Designing an antibody Fv against a cellobiose phosphotransferase IIA component

The target was phosphotransferase system cellobiose-specific component IIA from Halobacteroidaceae: MSQQVNLNKVAFNITLHGGNAKDLAHDALKAAKEGNNERAENLLEEAREEFNKGHEVQSQAMKQDDKEDKVYTNMLLAHAMDHLMAAKSEMVLIEELIELHQKVEG

The starting Fv, with each chain numbered sequentially: VH: EVQLQQSGAELVKPGASVKLSCTSSGFTSTYSVIQWVKQRPEEGLEWIGRIRTVNGNTKYDPKFQGKATITVDTSSNTAYLQLNSLTSEDTALYYCTRIEYLRYKEVNYWGQGTLVTVSA VL: DIQMTQSPASLSASVGETVTITCRASGNIKNLLSWFQQKQGKSPQLLVYSASKLADGVPSRFSGSGSGTQYSLKINSLQPEDFGTYYCQHSRVYPKTFGGGTKLEIK

Co-folded model of the target and the binder:
Amino acid sequence: MSQQVNLNKVAFNITLHGGNAKDLAHDALKAAKEGNNERAENLLEEAREEFNKGHEVQSQAMKQDDKEDKVYTNMLLAHAMDHLMAAKSEMVLIEELIELHQKVEG
Amino acid sequence: EVQLQQSGAELVKPGASVKLSCTSSGFTSTYSVIQWVKQRPEEGLEWIGRIRTVNGNTKYDPKFQGKATITVDTSSNTAYLQLNSLTSEDTALYYCTRIEYLRYKEVNYWGQGTLVTVSA
Amino acid sequence: DIQMTQSPASLSASVGETVTITCRASGNIKNLLSWFQQKQGKSPQLLVYSASKLADGVPSRFSGSGSGTQYSLKINSLQPEDFGTYYCQHSRVYPKTFGGGTKLEIK
């Protein structure tokens, strides 16, 4: 059946959105270091939305289409989920760094 | 490619309110900043405030706090400026402007302006 | 609030001349300064952002410079289409105040 193909597609989408979220958060930090707070805020909001897209893909996969089937995990999906959580952790720290830069330079 | 179309001129009485609109066409980012700018005759430009389209968060110049309210309707891609308790000091041309922050550059679009005339 | 003082208020020049317009900020704005051109009867248009970066489609005869509290817009070899009013605006903090404008007229 297509169960393994669906899991690989899920893993790809989670990884894509997690990577985009991380990149946008780092771009936001760079903008904040340059004092461009409006650009930093916009990039952070874009990063949050990319993370939310990845999280929605993960959440939908966890619900399962078949009522009696378990959620299947493979190594790609497990790695993708870890990548998304690492991106979230990085975003939280980056948000704190941006706030610190604004206070120090402010 | 992006164009901002503002609502038509307004002639209003002192004490009234008016609501101006600014509709974006073309491909726009959901993470844009829309700002409103006032220009009185023979005066320069005054920044009124801005709204972020993704979440509706606003910032205002303190001079316009209570005078102006900025909102956005993302389904119609339209921003609004409401001006309350109008006086002759509010007679001006009002612009909307849209900022999009791209990774390597900043892009800025302006509407054509809406004239508001406050007259007894 | 950061105030922007723009000078001169008006300027007359001939086609082919080079002119410089300045803006002084009342506090450090960290190169977060934009320049706008407004031709008679038209909307303002962005020329320069981040003090020195040209907006798309802006001719290279325009250049921005400065740092800290002092910023300049230079227009080399003026063309007929360059006459109008120029405004600076900072974006360091809210409110994003404009300078008072410089009207550039043909001599």
């Amino acid at each position: 059946m297509s169960q393994q193909v669906n899991l690989n597609k899920v893993a790809f989408n989670i990884t894509l959105h997690g990577g985009n979220a991380k990149d946008l958060a780092h771009d936001a930090l760079k903008a904040a270091k340059e004092g461009n707070n409006e650009r930093a805020e916009n990039l952070l909001e874009e990063a949050r939305e990319e993370f939310n897209k990845g999280h929605e893909v993960q959440s939908q996969a966890m619900k399962q289409d078949d009522k009696e089937d378990k959620v299947y995990t493979n190594m790609l999906l497990a790695h993708a989920m870890d990548h998304l959580m690492a991106a979230k952790s990085e975003m939280v720290l980056i948000e704190e760094l941006i706030e610190l830069h604004q206070k120090v330079e402010g | 490619e992006v164009q901002l179309q503002q609502s038509g001129a307004e002639l209003v009485k002192p004490g009234a309110s008016v609501k101006l609109s600014c509709t974006s066409s073309g491909f726009t980012s959901t993470y844009s900043v829309i700002q409103w700018v006032k220009q009185r005759p023979e005066e320069g430009l005054e920044w009124i405030g801005r709204i972020r389209t993704v979440n509706g968060n606003t910032k205002y110049d303190p001079k316009f706090q209570g005078k102006a309210t900025i909102t956005v309707d993302t389904s119609s891609n339209t921003a609004y400026l409401q001006l309350n308790s109008l006086t002759s000091e509010d007679t001006a041309l009002y612009y909307c402007t849209r900022i999009e922050y791209l990774r390597y550059k900043e892009v800025n679009y302006w509407g054509q302006g809406t004239l508001v005339t406050v007259s007894a | 609030d950061i105030q922007m003082t723009q000078s001169p208020a008006s300027l007359s020049a001939s086609v082919g001349e080079t002119v410089t317009i300045t803006c002084r900020a009342s506090g450090n704005i960290k190169n977060l300064l934009s320049w706008f051109q407004q031709k008679q009867g038209k909307s303002p248009q962005l020329l320069v952002y981040s003090a020195s970066k040209l907006a798309d489609g802006v001719p290279s005869r325009f250049s921005g410079s400065g740092s800290g509290t002092q910023y300049s817009l230079k227009i080399n070899s003026l063309q007929p289409e360059d006459f109008g009013t120029y405004y600076c605006q900072h974006s360091r903090v809210y409110p994003k105040t404009f300078g008072g404008g410089t009207k550039l007229e043909i001599k």

All structures and outcomes here are computed predictions, and none has been tested experimentally.

1. Heavy L102A + heavy Y104F + light Y94D was likely a large setback. The backbone of heavy L102 had hydrogen-bonded to target R39, heavy Y104 had grazed that arginine, and light Y94 had hydrogen-bonded to target E38. The candidate could not be placed reliably. An aspartate near E38 may have been repelled, though the edits could not be separated.

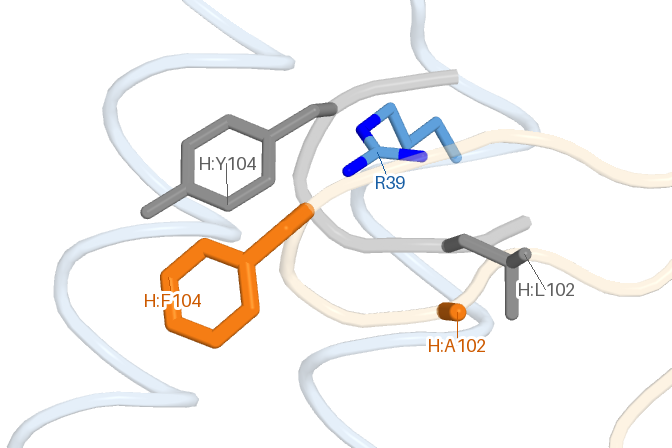
Heavy L102A and Y104F near target R39, with old side chains gray, new ones orange and target residues blue. These views use one predicted model apiece and draw its polar contacts as dashes; some don't hold up in repeat predictions, and the text doesn't count them.

2. Heavy Y31H + Y101R + Y104A worsened predicted binding severely. Heavy Y31 had lain against target E45, E46 and E49, while heavy Y101 had covered target E38, R39 and N42 and hydrogen-bonded to E38. No dependable pose remained, plausibly because two broad contact surfaces were changed at once.

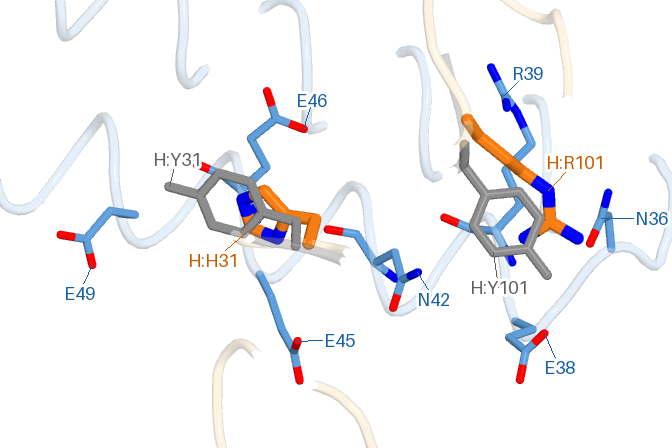
Heavy Y101R and Y31H, overlaid on the earlier pose, with target E38, R39, N42, E45, E46 and E49.

3. For heavy R50L + heavy L102S + light K96M, modelled binding was far weaker than that of the starting design. Heavy R50 had formed salt bridges with target E38 and E41, and light K96 with E38. Neutral replacements could not supply these, which may explain why no clear binding mode emerged, although heavy L102, whose backbone had met target R39, also changed.

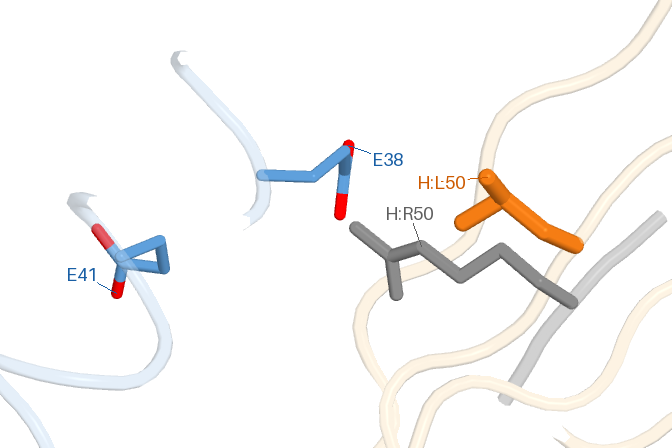
Heavy R50L with target E38 and E41.

4. The predicted affinity of heavy V33K + light L32S + light R92A came out far behind the start. Heavy V33 had rested against target E38 and light L32 against target G35 and N36, with light R92 only brushing the surface. The candidate's placement was uncertain, so a lysine near the glutamate was evidently not enough to sustain this combination.

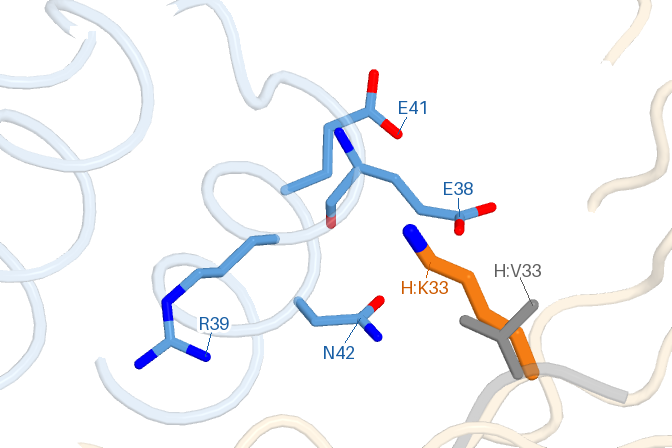
Heavy V33K, overlaid on the earlier pose, with target E38, R39, E41 and N42.

5. Heavy Y31M + R50H + Y101S sharply lowered the expected affinity. It removed the rings lying along the target helix between E38 and E49, and replaced the arginine bridging target E38 and E41 with a shorter, mostly neutral histidine. Either loss could explain the lack of a credible pose.

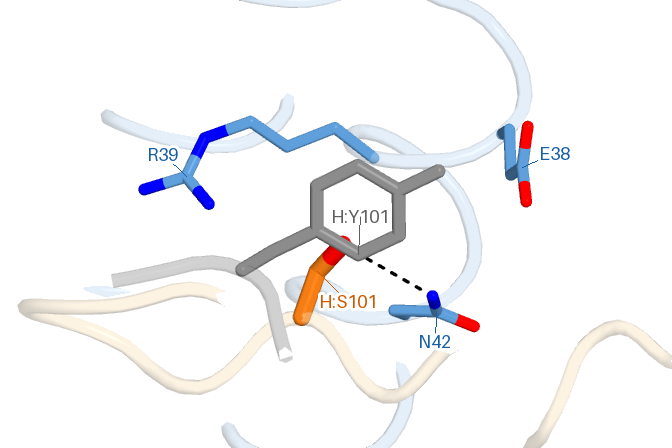
Heavy Y101S with target E38, R39 and N42.

6. Light L32I was likely an improvement, and it became the best design so far. Isoleucine sat against the target loop at G35 and N36, as leucine had. Elsewhere, heavy R50 lost its salt bridge to target E41, and heavy Y31 and R52 lost their packing against target E45. These contacts did not explain the gain; perhaps the β-branched side chain fitted the loop better.

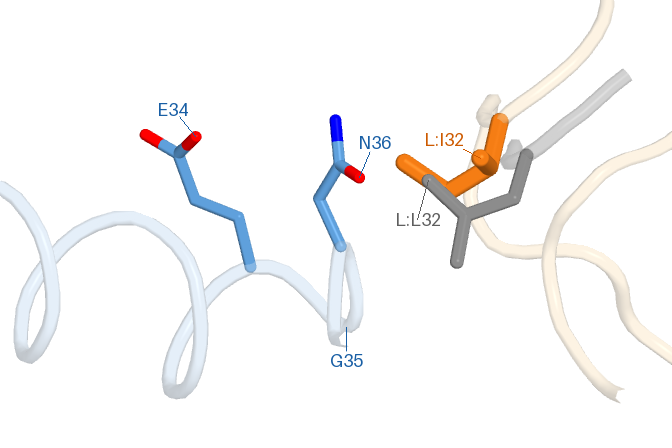
Light L32I with target E34, G35 and N36.

7. Heavy R103A, made with light I32 in place, greatly worsened predicted binding. This CDR-H3 arginine had formed a salt bridge with target D27 and a backbone hydrogen bond to target R39. Alanine could in principle keep the latter, so the failure to find a reliable pose pointed to the side chain, through either its charge or its influence on the loop.

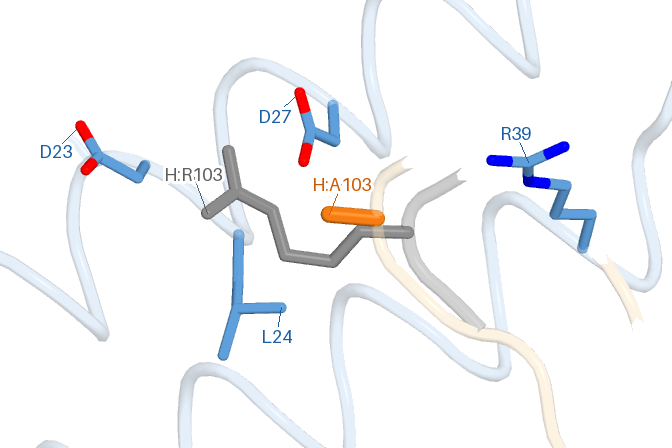
Heavy R103A with target D23, L24, D27 and R39.

8. With heavy N55Q + heavy Y101N + light I32L, computed binding was far weaker than that of the best design so far. The candidate lengthened the amide that had hydrogen-bonded to target E45, removed the ring over target E38, R39 and N42, and undid the favorable isoleucine. No convincing complex formed, and the blame could not be apportioned.

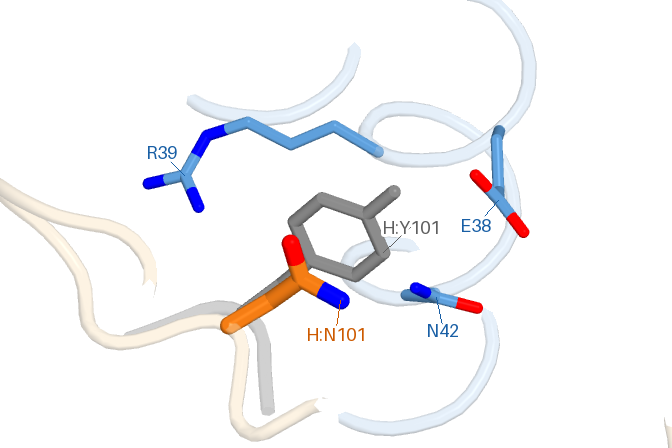
Heavy Y101N with target E38, R39 and N42.

9. The modelled affinity of light I32T came out behind. Threonine still lay against target G35 and N36. Light K30 gained contact with G35, and light K30 and R92 gained hydrogen bonds to the target backbone at K33 and G35, respectively, but R92 lost a salt bridge to target E105. Since threonine is also β-branched, isoleucine's nonpolar bulk probably mattered along with its shape.

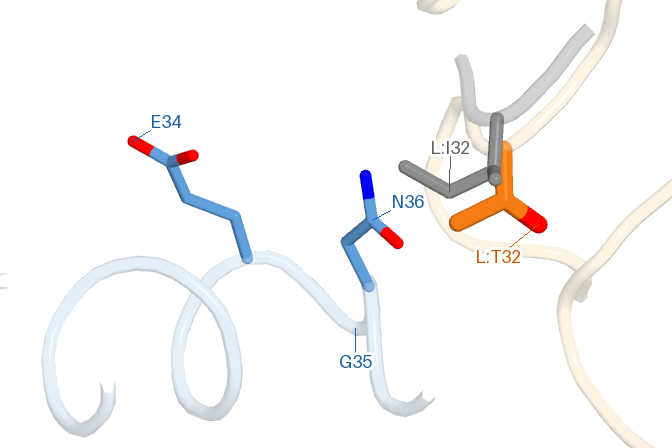
Light I32T with target E34, G35 and N36.

10. Heavy S32H left predicted affinity about unchanged and was not kept. Serine and histidine both only skimmed target N42, and neighboring heavy Y31 lost its backbone hydrogen bond to that residue. The larger side chain apparently found nothing new to hold.

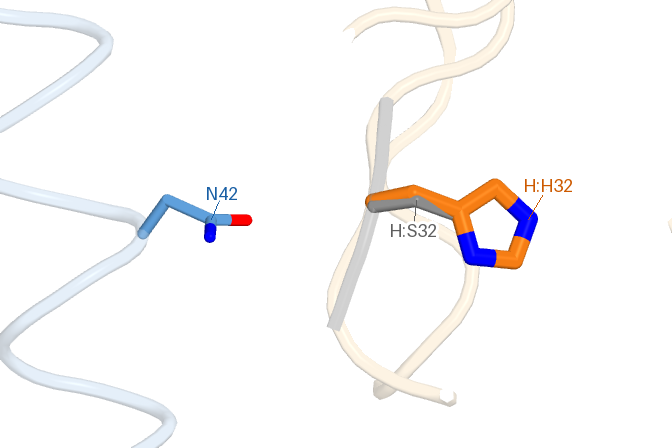
Heavy S32H with target N42.

11. Light I32H was likely a major setback. Isoleucine had fitted against target G35 and N36, whereas the histidine candidate had no trustworthy placement. A glycine-containing loop offers largely backbone to lean on, and here it seemed to suit a compact aliphatic group better than a polar ring.

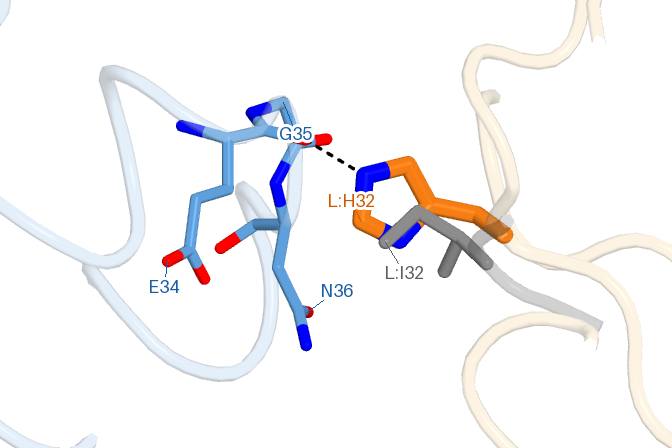
Light I32H with target E34, G35 and N36.

12. Heavy L102D made modelled binding much worse. Leucine's only steady contact had been a backbone hydrogen bond to target R39, yet with aspartate the pose became uncertain. The side chain may have supported the shape of CDR-H3, and a negative charge may also have been unwelcome at this spot.

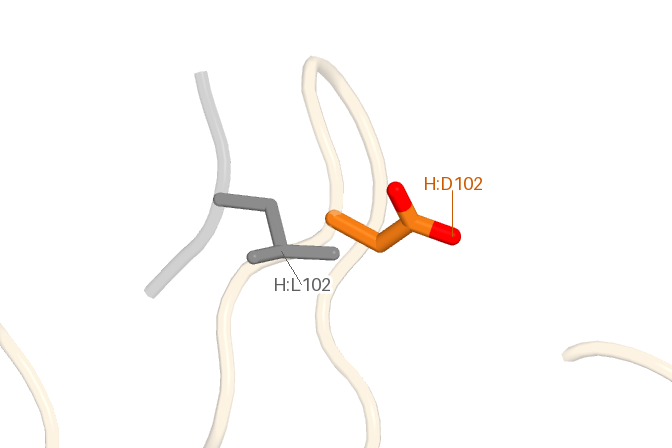
Heavy L102D, overlaid on the earlier pose, with no target residue close enough to draw.

13. For heavy L102I, predicted binding was weaker than that of the best design so far. The backbone hydrogen bond to target R39 survived, so the contacts offered no explanation. A penalty for even this isomer suggested that the loop depended on leucine's particular shape.

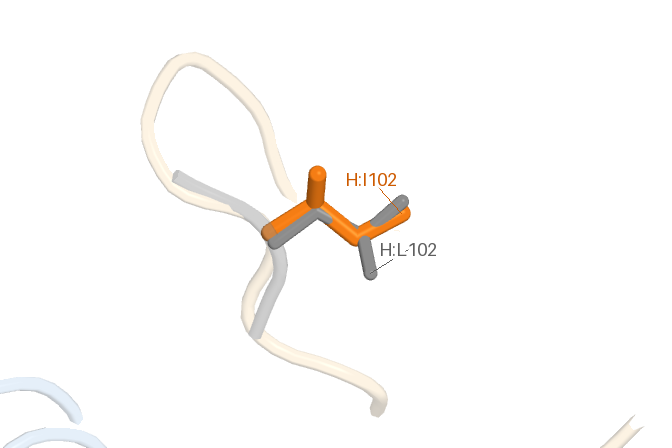
Heavy L102I, with no target residue near enough to be shown.

14. The computed affinity of heavy T30K + heavy Y104D + light Y94F came out ahead, and all three edits were carried forward. Heavy K30 reached target E49 for a salt bridge where threonine had made no lasting contact. Heavy D104 gave up tyrosine's marginal touch on target R39, and light F94 leaned against target E38 instead of hydrogen-bonding to it. Heavy R50 recovered its bridge to target E41, while heavy Y31 regained target E45 and traded packing for a hydrogen bond at E49. Target E38 lost its contact with heavy V33 and its hydrogen bond from heavy Y101. The new lysine was an attractive explanation, but no candidate isolated it.

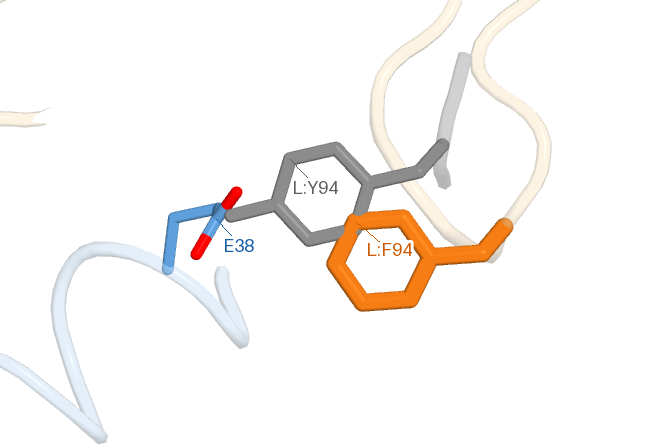
Light Y94F with target E38.

15. Heavy L102V + light I32R + light K96R lowered predicted affinity drastically. Light K96 had nestled against target E38 in a salt bridge, and arginine kept the charge but changed the geometry. The other edits struck positions already shown to be sensitive, near target R39 and the G35–N36 loop. Any of the three could have left the pose unresolved.

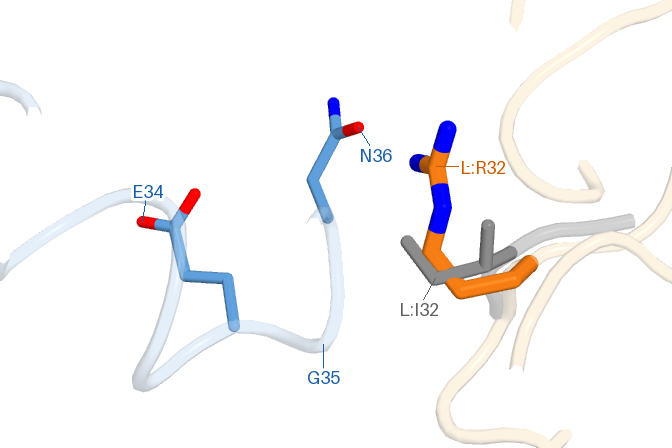
Light I32R with target E34, G35 and N36.

16. Heavy Y31F was likely an improvement and was kept. The residue retained its backbone hydrogen bond to target N42 and its contact with target E45 and E46, and now lay against target E49 instead of hydrogen-bonding to it. Packing against N42 passed from heavy R52 to heavy Y101. The hydroxyl seemed dispensable, perhaps because heavy K30 already gave E49 a polar partner.

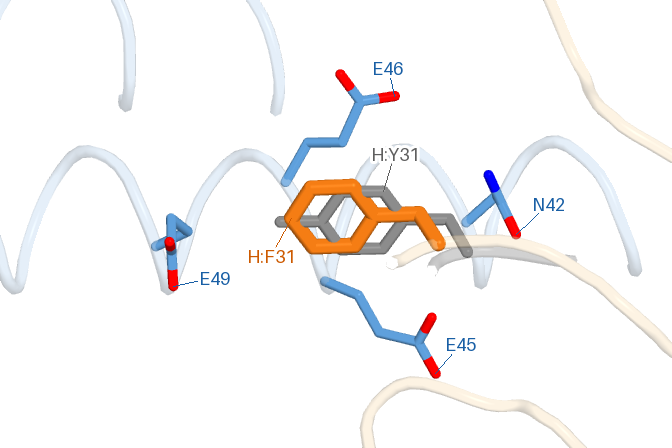
Heavy Y31F with target N42, E45, E46 and E49.

17. Heavy Y101W left modelled binding roughly where it was, and tyrosine stayed. The indole covered target E38, R39 and N42 as before, but heavy R50 and R52 lost their salt bridges to target E41, and R52 its hydrogen bond to N42. Those losses may have offset any benefit from the larger ring.

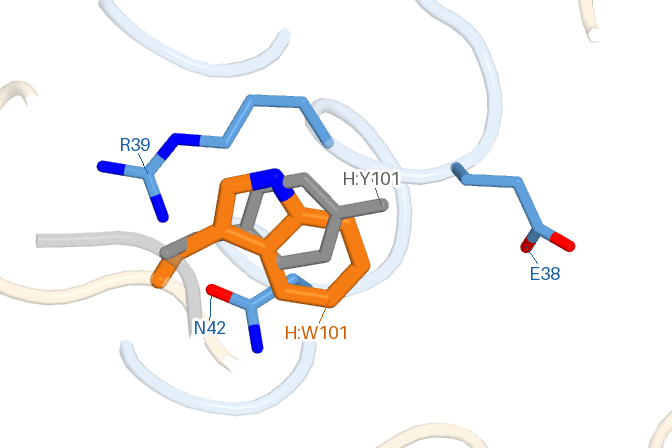
Heavy Y101W with target E38, R39 and N42.

18. With heavy K30L + N57Y + Y101N, expected binding was far weaker than that of the best design so far. The edits removed the salt bridge to target E49, added bulk at a position just reaching target E41, and took the ring away from target E38, R39 and N42. No reliable arrangement was found, as with every candidate lacking an aromatic at heavy 101, though each carried other edits.

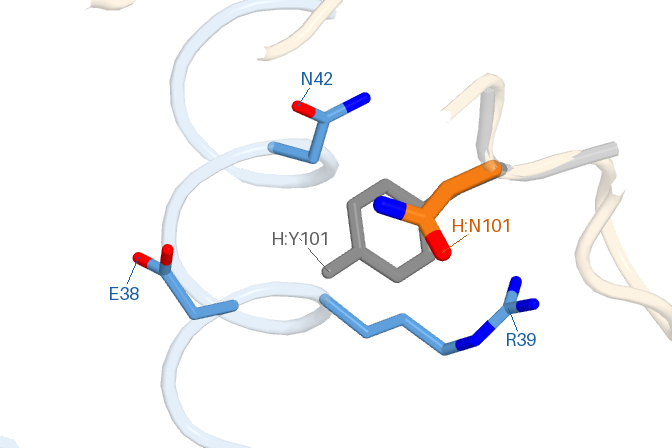
Heavy Y101N, overlaid on the earlier pose, with target E38, R39 and N42.

The best design overall was candidate 16, carrying heavy T30K + Y31F + Y104D and light L32I + Y94F. It was predicted to bind far better than the start, with moderate confidence in its interface.

Its sequence: VH: EVQLQQSGAELVKPGASVKLSCTSSGFTSKFSVIQWVKQRPEEGLEWIGRIRTVNGNTKYDPKFQGKATITVDTSSNTAYLQLNSLTSEDTALYYCTRIEYLRDKEVNYWGQGTLVTVSA VL: DIQMTQSPASLSASVGETVTITCRASGNIKNILSWFQQKQGKSPQLLVYSASKLADGVPSRFSGSGSGTQYSLKINSLQPEDFGTYYCQHSRVFPKTFGGGTKLEIK

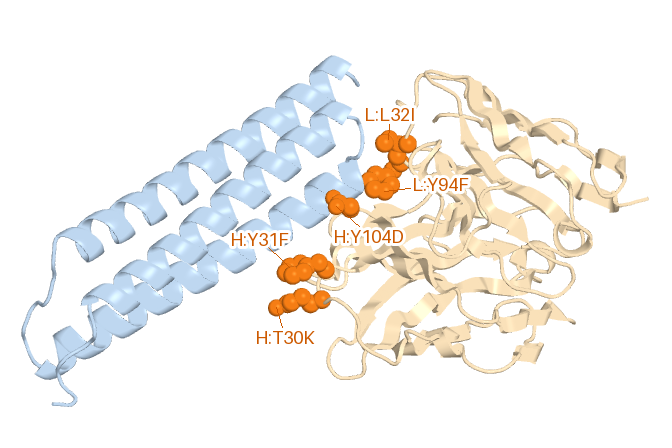
The whole final complex, with the target pale blue, the binder pale orange and side chains that differ from the start as orange spheres.

The predictions favored positive charges and aromatic rings along the target's acidic helix from E38 to E49. In the final model, heavy R50, heavy R52 and light K96 converged on target E38, both arginines also reached target E41, and heavy K30 paired with target E49. Heavy R52, V54 and N55 met target E45, while light K30 and R92 held target E105. The rings came from heavy F31, preferred over tyrosine, light F94, and heavy Y101, where tryptophan did about as well.

Against the target's G35–N36 loop, the models preferred isoleucine at light 32 to leucine, threonine or histidine. In CDR-H3 they favored keeping heavy L102 and R103, even though neither side chain made a steady target contact in the final model. They argued against polar or bulky residues at light 32, even conservative change at heavy 102, and combinations that stripped the rings from the helix or the positive charges from around target E38.